# Nanobody recognition of cold shock-like protein CspD

The target was cold shock-like protein CspD from Gammaproteobacteria.

Target sequence: MAVGKVKWFNNAKGFGFIVPEDGGEDIFAHYSTIQMEGYRSLKAGQEVTYDVQQGPKGLHAENIGFLEEPER

Starting nanobody, numbered sequentially along the chain: DVQLVESGGGLVQPGGSLRLSCAASGFTSRRRVLGWFRQAPGKEREFIGAIRWDDGKTYYADSEQGRFTISRDNSKNTLYLQMNSLRPEDTAVYYCAKTRVITQNVARLDYYGYWGQGTLVTVSS

Predicted starting complex, target first:
Amino acid sequence: MAVGKVKWFNNAKGFGFIVPEDGGEDIFAHYSTIQMEGYRSLKAGQEVTYDVQQGPKGLHAENIGFLEEPER
Amino acid sequence: DVQLVESGGGLVQPGGSLRLSCAASGFTSRRRVLGWFRQAPGKEREFIGAIRWDDGKTYYADSEQGRFTISRDNSKNTLYLQMNSLRPEDTAVYYCAKTRVITQNVARLDYYGYWGQGTLVTVSS
């Protein structure tokens, strides 16, 4: 499981990019990989969890989830 | 502080029943998912099931055979695991845990960020 922040997401086209917490290349994010039924978009700055997959056009996010605020 | 404290473990004979409790405190999120895991000696930590606190929806591991029931008591902020028809292979340390990821997939170990100390259950004659 990797952690990152949404860089941008185009709601009309249903994709965007995630900036990995640990650095490296931006990760492509498609709405179909969001682990919440009915979710079709992400918001810039949103903290997300994901699995990294190597795709034909570069790194893709799979199993996108939302990171909770830390409990104190 | 987030705290999870399991209790109710002990020695039980095969075929017996036991109810485990998990006292939960220090949570500020309404979107809580709490789960039960176990770890037998020499094995990896295994998902048993979970409950979504808001509405009480339960999730069980695909390998679950219907012997275990998860419930909660909102007034006591307590999670329960009722275990019936216990077998020697159920011998393990049982853990209460809470997710740090908002997701429909609640069975992944790496989605849980808060853990109790565990309570030992021994099933033996």
């Amino acid at each position: 499981m990797a952690v990152g922040k949404v860089k941008w997401f185009n709601n009309a086209k249903g994709f965007g990019f995630i900036v990995p917490e640990d650095g490296g290349e931006d990760i492509f994010a498609h709405y179909s990989t969001i682990q919440m039924e009915g979710y079709r978009s992400l918001k810039a700055g949103q903290e997300v969890t994901y699995d990294v997959q190597q795709g034909p056009k570069g790194l893709h996010a799979e199993n996108i989830g939302f990171l909770e605020e830390p409990e104190r | 502080d987030v705290q999870l404290v399991e209790s109710g473990g002990g020695l039980v004979q095969p075929g017996g029943s036991l109810r485990l409790s998990c006292a939960a405190s220090g949570f500020t999120s309404r979107r809580r998912v709490l789960g039960w895991f176990r770890q037998a000696p020499g094995k990896e930590r295994e998902f048993i099931g979970a409950i979504r606190w808001d509405d009480g929806k339960t999730y069980y591991a695909d390998s679950e055979q219907g012997r275990f029931t998860i419930s909660r008591d909102n007034s006591k902020n307590t999670l329960y695991l009722q275990m019936n028809s216990l077998r020697p292979e159920d011998t393990a340390v049982y853990y209460c845990a809470k997710t740090r990821v908002i997701t429909q997939n609640v069975a992944r170990l790496d989605y849980y960020g808060y853990w109790g100390q565990g309570t030992l259950v021994t099933v033996s004659s």

All structures and binding effects described here were computed, and only experiments could confirm them.

## The CDR3 loop

The first variant made three CDR3 swaps: R to N at position 100, R to M at 108 and Y to I at 111. It was predicted to impair binding severely relative to the starting baseline. R100 had made a backbone hydrogen bond with target E68, R108 a salt bridge with target D51, and Y111 contacts with target M1 and Q35. The variant could not be placed reliably, so the lost charges and aromatic ring were only plausible causes.

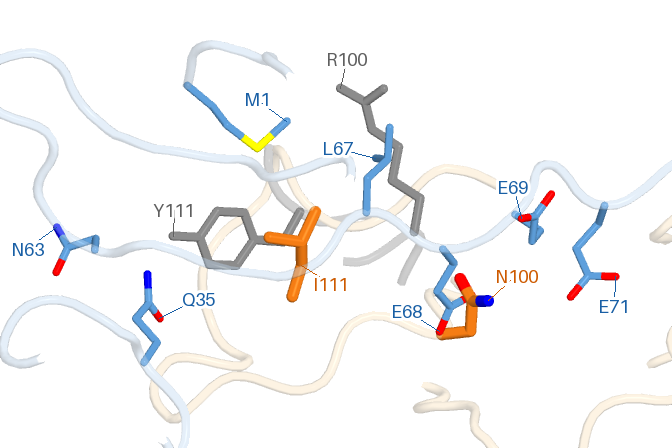
R to N at 100 and Y to I at 111, overlaid on the baseline pose near target M1, Q35 and E68, with old side chains gray, new ones orange and target residues blue. Throughout, dashed lines are the polar contacts of just the one model drawn; the description keeps to bonds found in a majority of the models.

Swapping Q to N at position 104 and D to S at 110 was expected to hurt badly. Q104 had paired with the backbone of target Q35 and lain along Q35, M36 and E37, while D110 rested on target M1. No dependable model showed what became of these contacts.

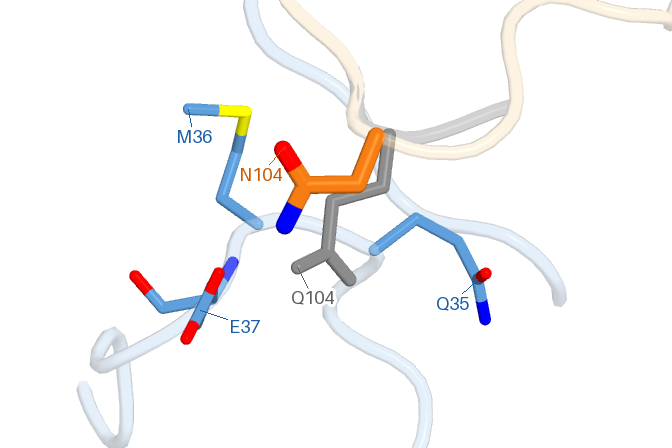
Q to N at 104, beside target Q35, M36 and E37.

With K to R at position 98 and V to Y at 101, predicted binding was greatly impaired. K98 had formed a salt bridge with target E68, and V101 had nestled against target M1, T49 and G65. The larger replacements may have crowded these sites, but their placement was uncertain.

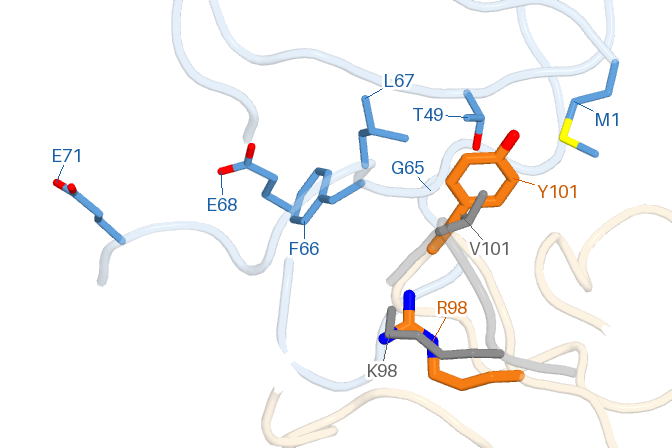
V to Y at 101 and K to R at 98, near target M1, T49, G65 and E68.

T to S at position 99 with Q to I at 104 left predicted binding about the same, and the baseline stood. Either residue at 99 only grazed target E68. I104 kept glutamine's packing and its main-chain bond, which needs no polar side chain. Nearby, V101 left target M1, and T103 redirected its hydrogen bond to the backbone of target Q35.

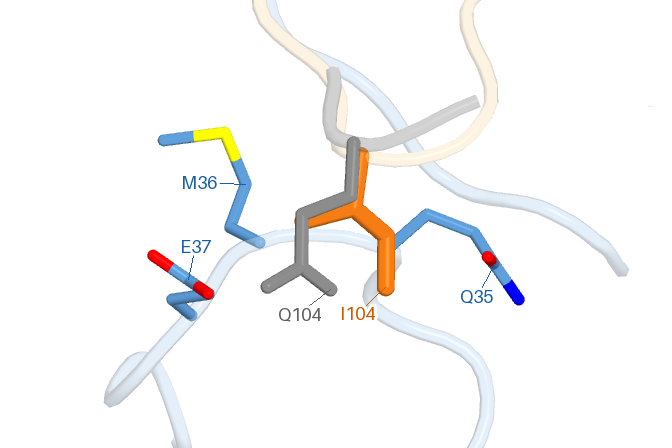
Q to I at 104, beside target Q35, M36 and E37.

The combination of R to I at position 100, T to S at 103 and R to Q at 108 was expected to hurt. The original residues had engaged target E68, Q35 and D51, respectively. Neutral glutamine cannot reproduce the D51 salt bridge, although without a trustworthy pose the cause remained open.

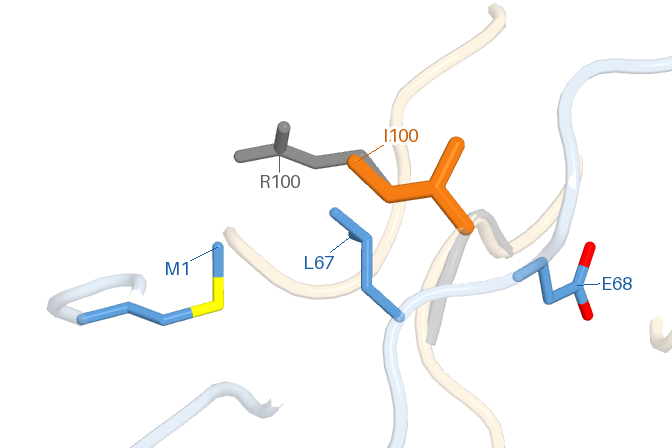
R to I at 100, near target M1, L67 and E68.

## The surface around target Q35 and N63

Swapping D to T at position 55 in CDR2 and T to Q at 103 was predicted to improve binding, and both entered the baseline. Where T103 had hydrogen-bonded to target Q35, Q103 lay against it and bonded to the backbone of target N63. Glutamine's longer reach may have outweighed the packing lost between V101 and target G65 and between Q104 and target E37. Position 55 made no lasting contact before or after, but its contribution was not isolated.

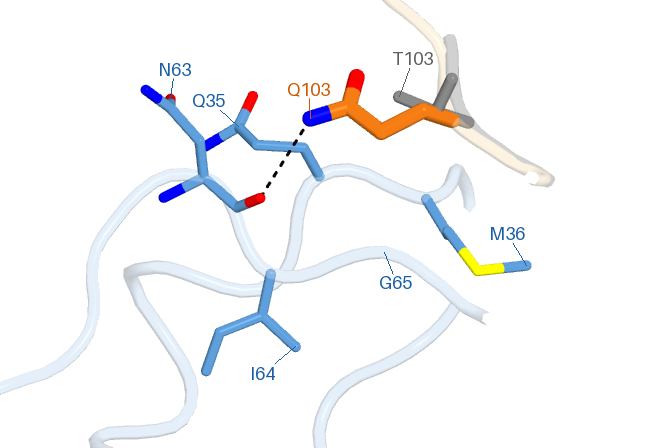
T to Q at 103, near target Q35 and N63.

The next variant joined two CDR1 swaps, G to Y at position 26 and F to N at 27, with Q to Y at 103. It was expected to hurt greatly. G26 had brushed target E71, F27 had packed against it, and Q103 had bonded to target N63. Added bulk or the loss of F27's ring could have mattered, but no reliable complex emerged.

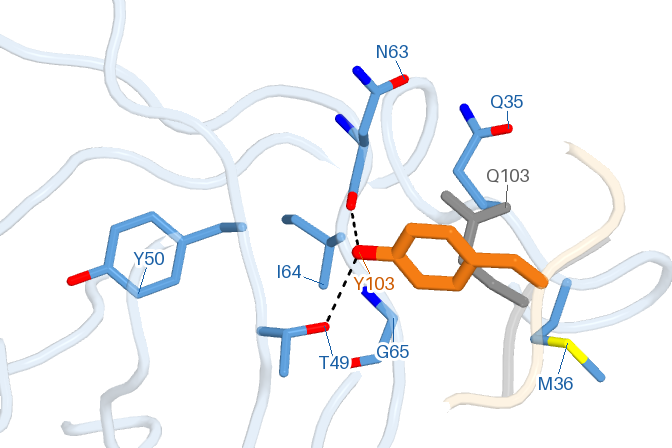
Q to Y at 103, near target Q35, T49 and N63.

S to Q at position 29 in CDR1 with Q to N at 103 was expected neither to help nor to hurt, and was not retained. Position 29 lost only a glancing contact with target E71. N103 preserved the packing on target Q35 and the bond to N63, suggesting that either amide could serve.

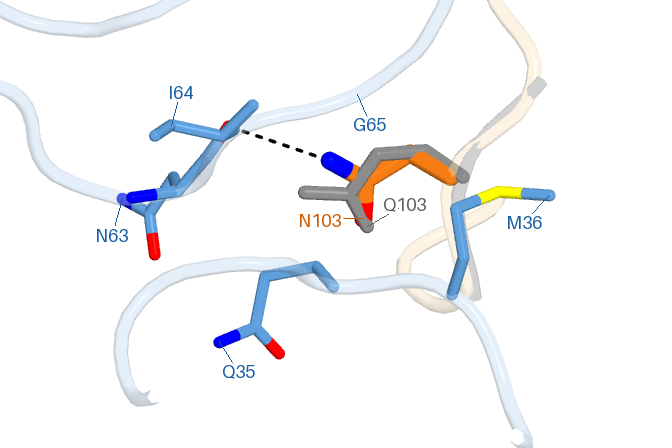
Q to N at 103, near target Q35 and N63.

On its own, Q to D at position 103 was predicted to impair binding sharply. Aspartate resembles asparagine in size, but is negatively charged and lacks a side-chain hydrogen-bond donor. It probably could not replace glutamine's bond to the target N63 backbone, though the pose was too uncertain to check.

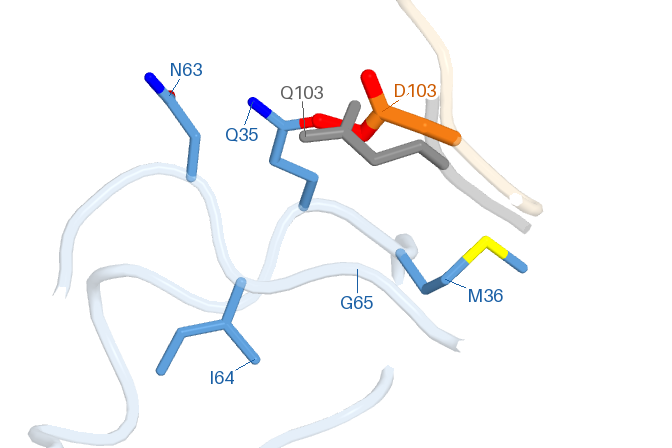
Q to D at 103, near target Q35, N63 and I64.

The single swap of Q to N at position 104 was expected to help, and joined the baseline. N104 kept the backbone pairing and packing with target Q35. It exchanged glutamine's side-chain bond to Q35 for bonds to the backbone of target Q35 and E37, and also leaned on M36. The shorter amide apparently fitted better here. The same swap had fared poorly alongside S110 in the starting design, so its value seemed to depend on context.

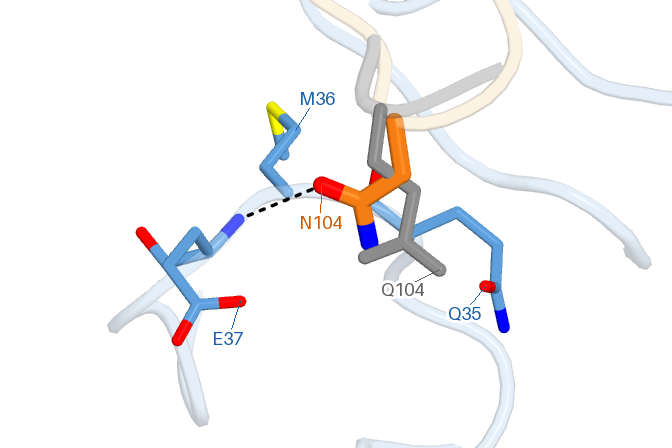
Q to N at 104, beside target Q35, M36 and E37.

Q to T at position 103 with A to I at 107 was predicted to impair binding heavily. T103 lost the bond to target N63 and merely skimmed Q35 and M36, consistent with insufficient reach. Neither residue at 107 held a steady contact. Elsewhere, V101 regained target G65, while F27 lost its packing on target E71.

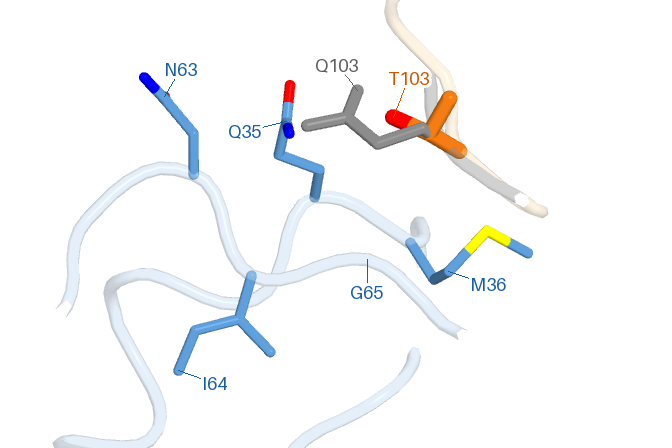
Q to T at 103, near target Q35, M36 and N63.

Together, T to S at position 99, Q to T at 103 and N to K at 104 were expected to hurt severely. Position 99 stayed marginal, and T103 bonded to the backbone of target Q35 instead of N63. K104 retained its main-chain pairing but lost asparagine's side-chain bonds and its packing on target M36. Renewed contact between V101 and target G65 apparently could not compensate.

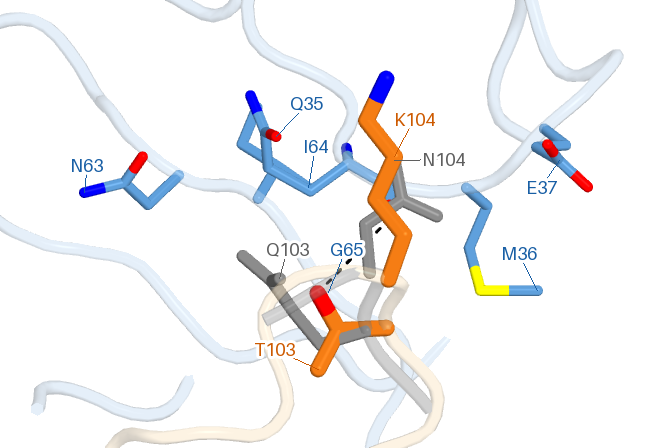
N to K at 104 and Q to T at 103, near target Q35, E37 and N63.

## CDR3 contacts around target F66, D51 and M1

A variant with I to Y at position 102 and R to M at 108 was predicted to impair binding. Y102 kept the backbone bond and packing with target F66, traded contact with E68 for M36 and Y39, and was accompanied by D110 settling on target M1. M108 lost the salt bridge to target D51 and found no new partner. That loss was a plausible cause, though the swaps were not tested separately.

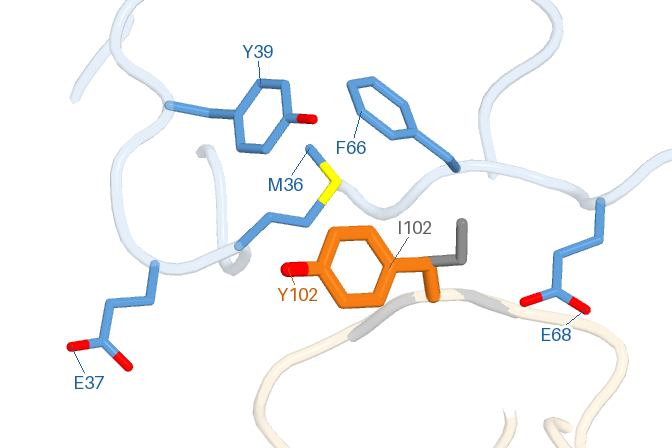
I to Y at 102, among target M36, Y39, F66 and E68.

Swapping R to S at position 30, T to L at 99 and Q to T at 103 was expected to hurt badly. Position 30, in CDR1, had no stable contact either way, and 99 still only brushed target E68. T103 bonded to target Q35 instead of N63. Y111 also gained a bond to Q35, but N104 lost its bonds to that residue's backbone, suggesting a disturbed loop.

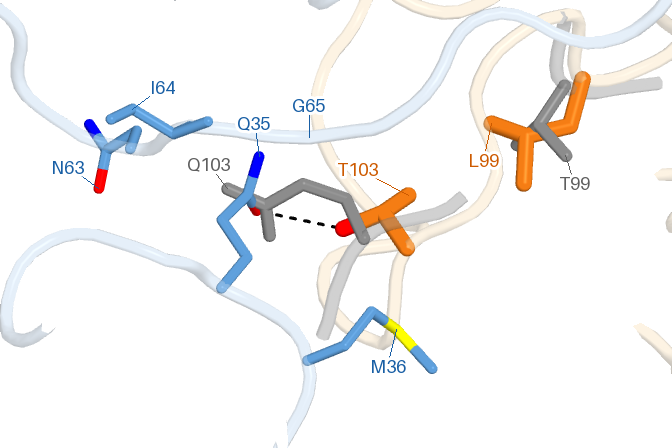
Q to T at 103 and T to L at 99, with target Q35, M36 and N63.

R to G at position 32 in CDR1, paired with R to P at 108, was predicted to impair binding greatly. R32 had no persistent target contact, whereas R108 had paired with target D51. Proline removed that charge and may have distorted CDR3, but the complex could not be modelled with confidence.

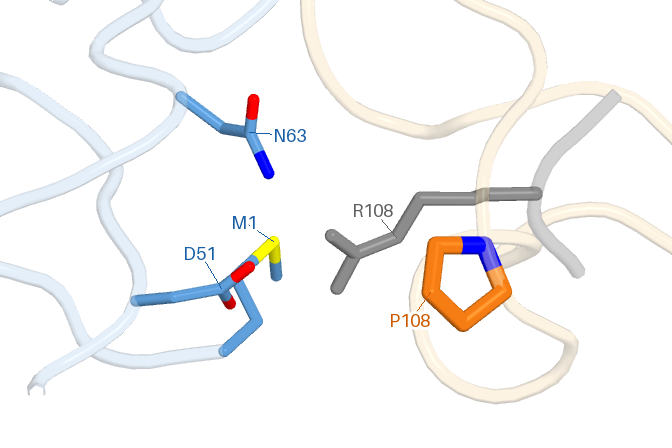
R to P at 108, near target M1, D51 and N63.

Y to N at position 111, made alone, was expected to hurt severely. Tyrosine had rested against target M1, which asparagine scarcely reached. F27, I102 and N104 also lost interactions with target E71, F66 and Q35, respectively, although V101 and D110 gained packing. The ring may therefore have supported the loop's shape as well as covering the methionine.

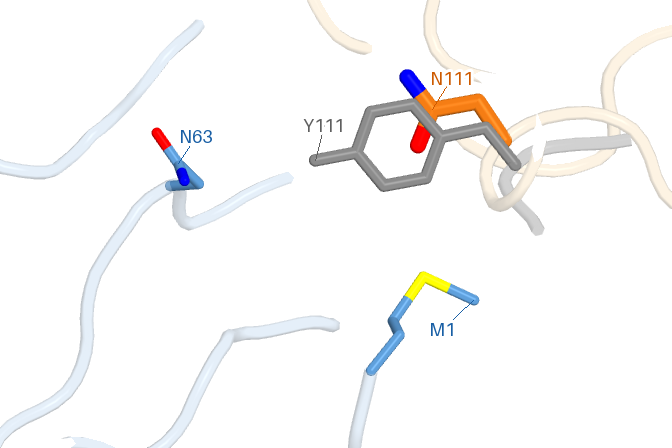
Y to N at 111, near target M1 and N63.

T to N at position 99, I to L at 102 and D to S at 110 were together predicted to improve binding, and all were carried forward. N99 remained peripheral. L102 kept its contacts with target F66 and E68 and added M36, while S110 packed against target M1, which aspartate had only grazed. The backbone of S29 gained a bond to target E71, and V101 exchanged target M1 for G65. Closer packing was a reasonable explanation, but no single swap could be credited.

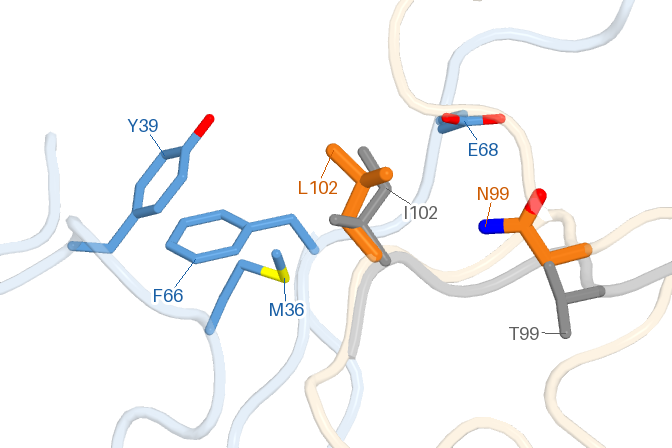
I to L at 102 and T to N at 99, near target M36, F66 and E68.

## The interface as a whole

That variant was the best overall, with predicted binding far better than at the start. It carried D to T at position 55, T to N at 99, I to L at 102, T to Q at 103, Q to N at 104 and D to S at 110.

Final nanobody: DVQLVESGGGLVQPGGSLRLSCAASGFTSRRRVLGWFRQAPGKEREFIGAIRWDTGKTYYADSEQGRFTISRDNSKNTLYLQMNSLRPEDTAVYYCAKNRVLQNNVARLSYYGYWGQGTLVTVSS

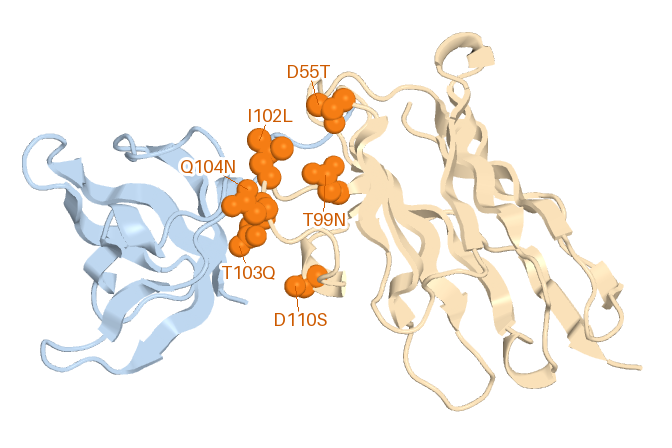
The final complex, with the target pale blue, the nanobody pale orange and side chains that differ from the start as orange spheres.

The predictions favored an interface carried by CDR3, whose backbone at 100, 102 and 104 paired with target E68, F66 and Q35. Around it, K98 formed a salt bridge with target E68, while V2, CDR1 residues 27 to 29 and Y114 gathered around target E71.

The favored side chains were compact and aliphatic at 101 and 102, an amide at 103 able to reach the target N63 backbone, and asparagine at 104 in this setting. Arginine at 108 complemented target D51, and tyrosine at 111, with serine at 110, covered target M1. Single swaps argued most clearly against aspartate at 103 and asparagine at 111. Combined swaps argued, less directly, against returning to threonine at 103, adding bulk at 101 or giving up R108.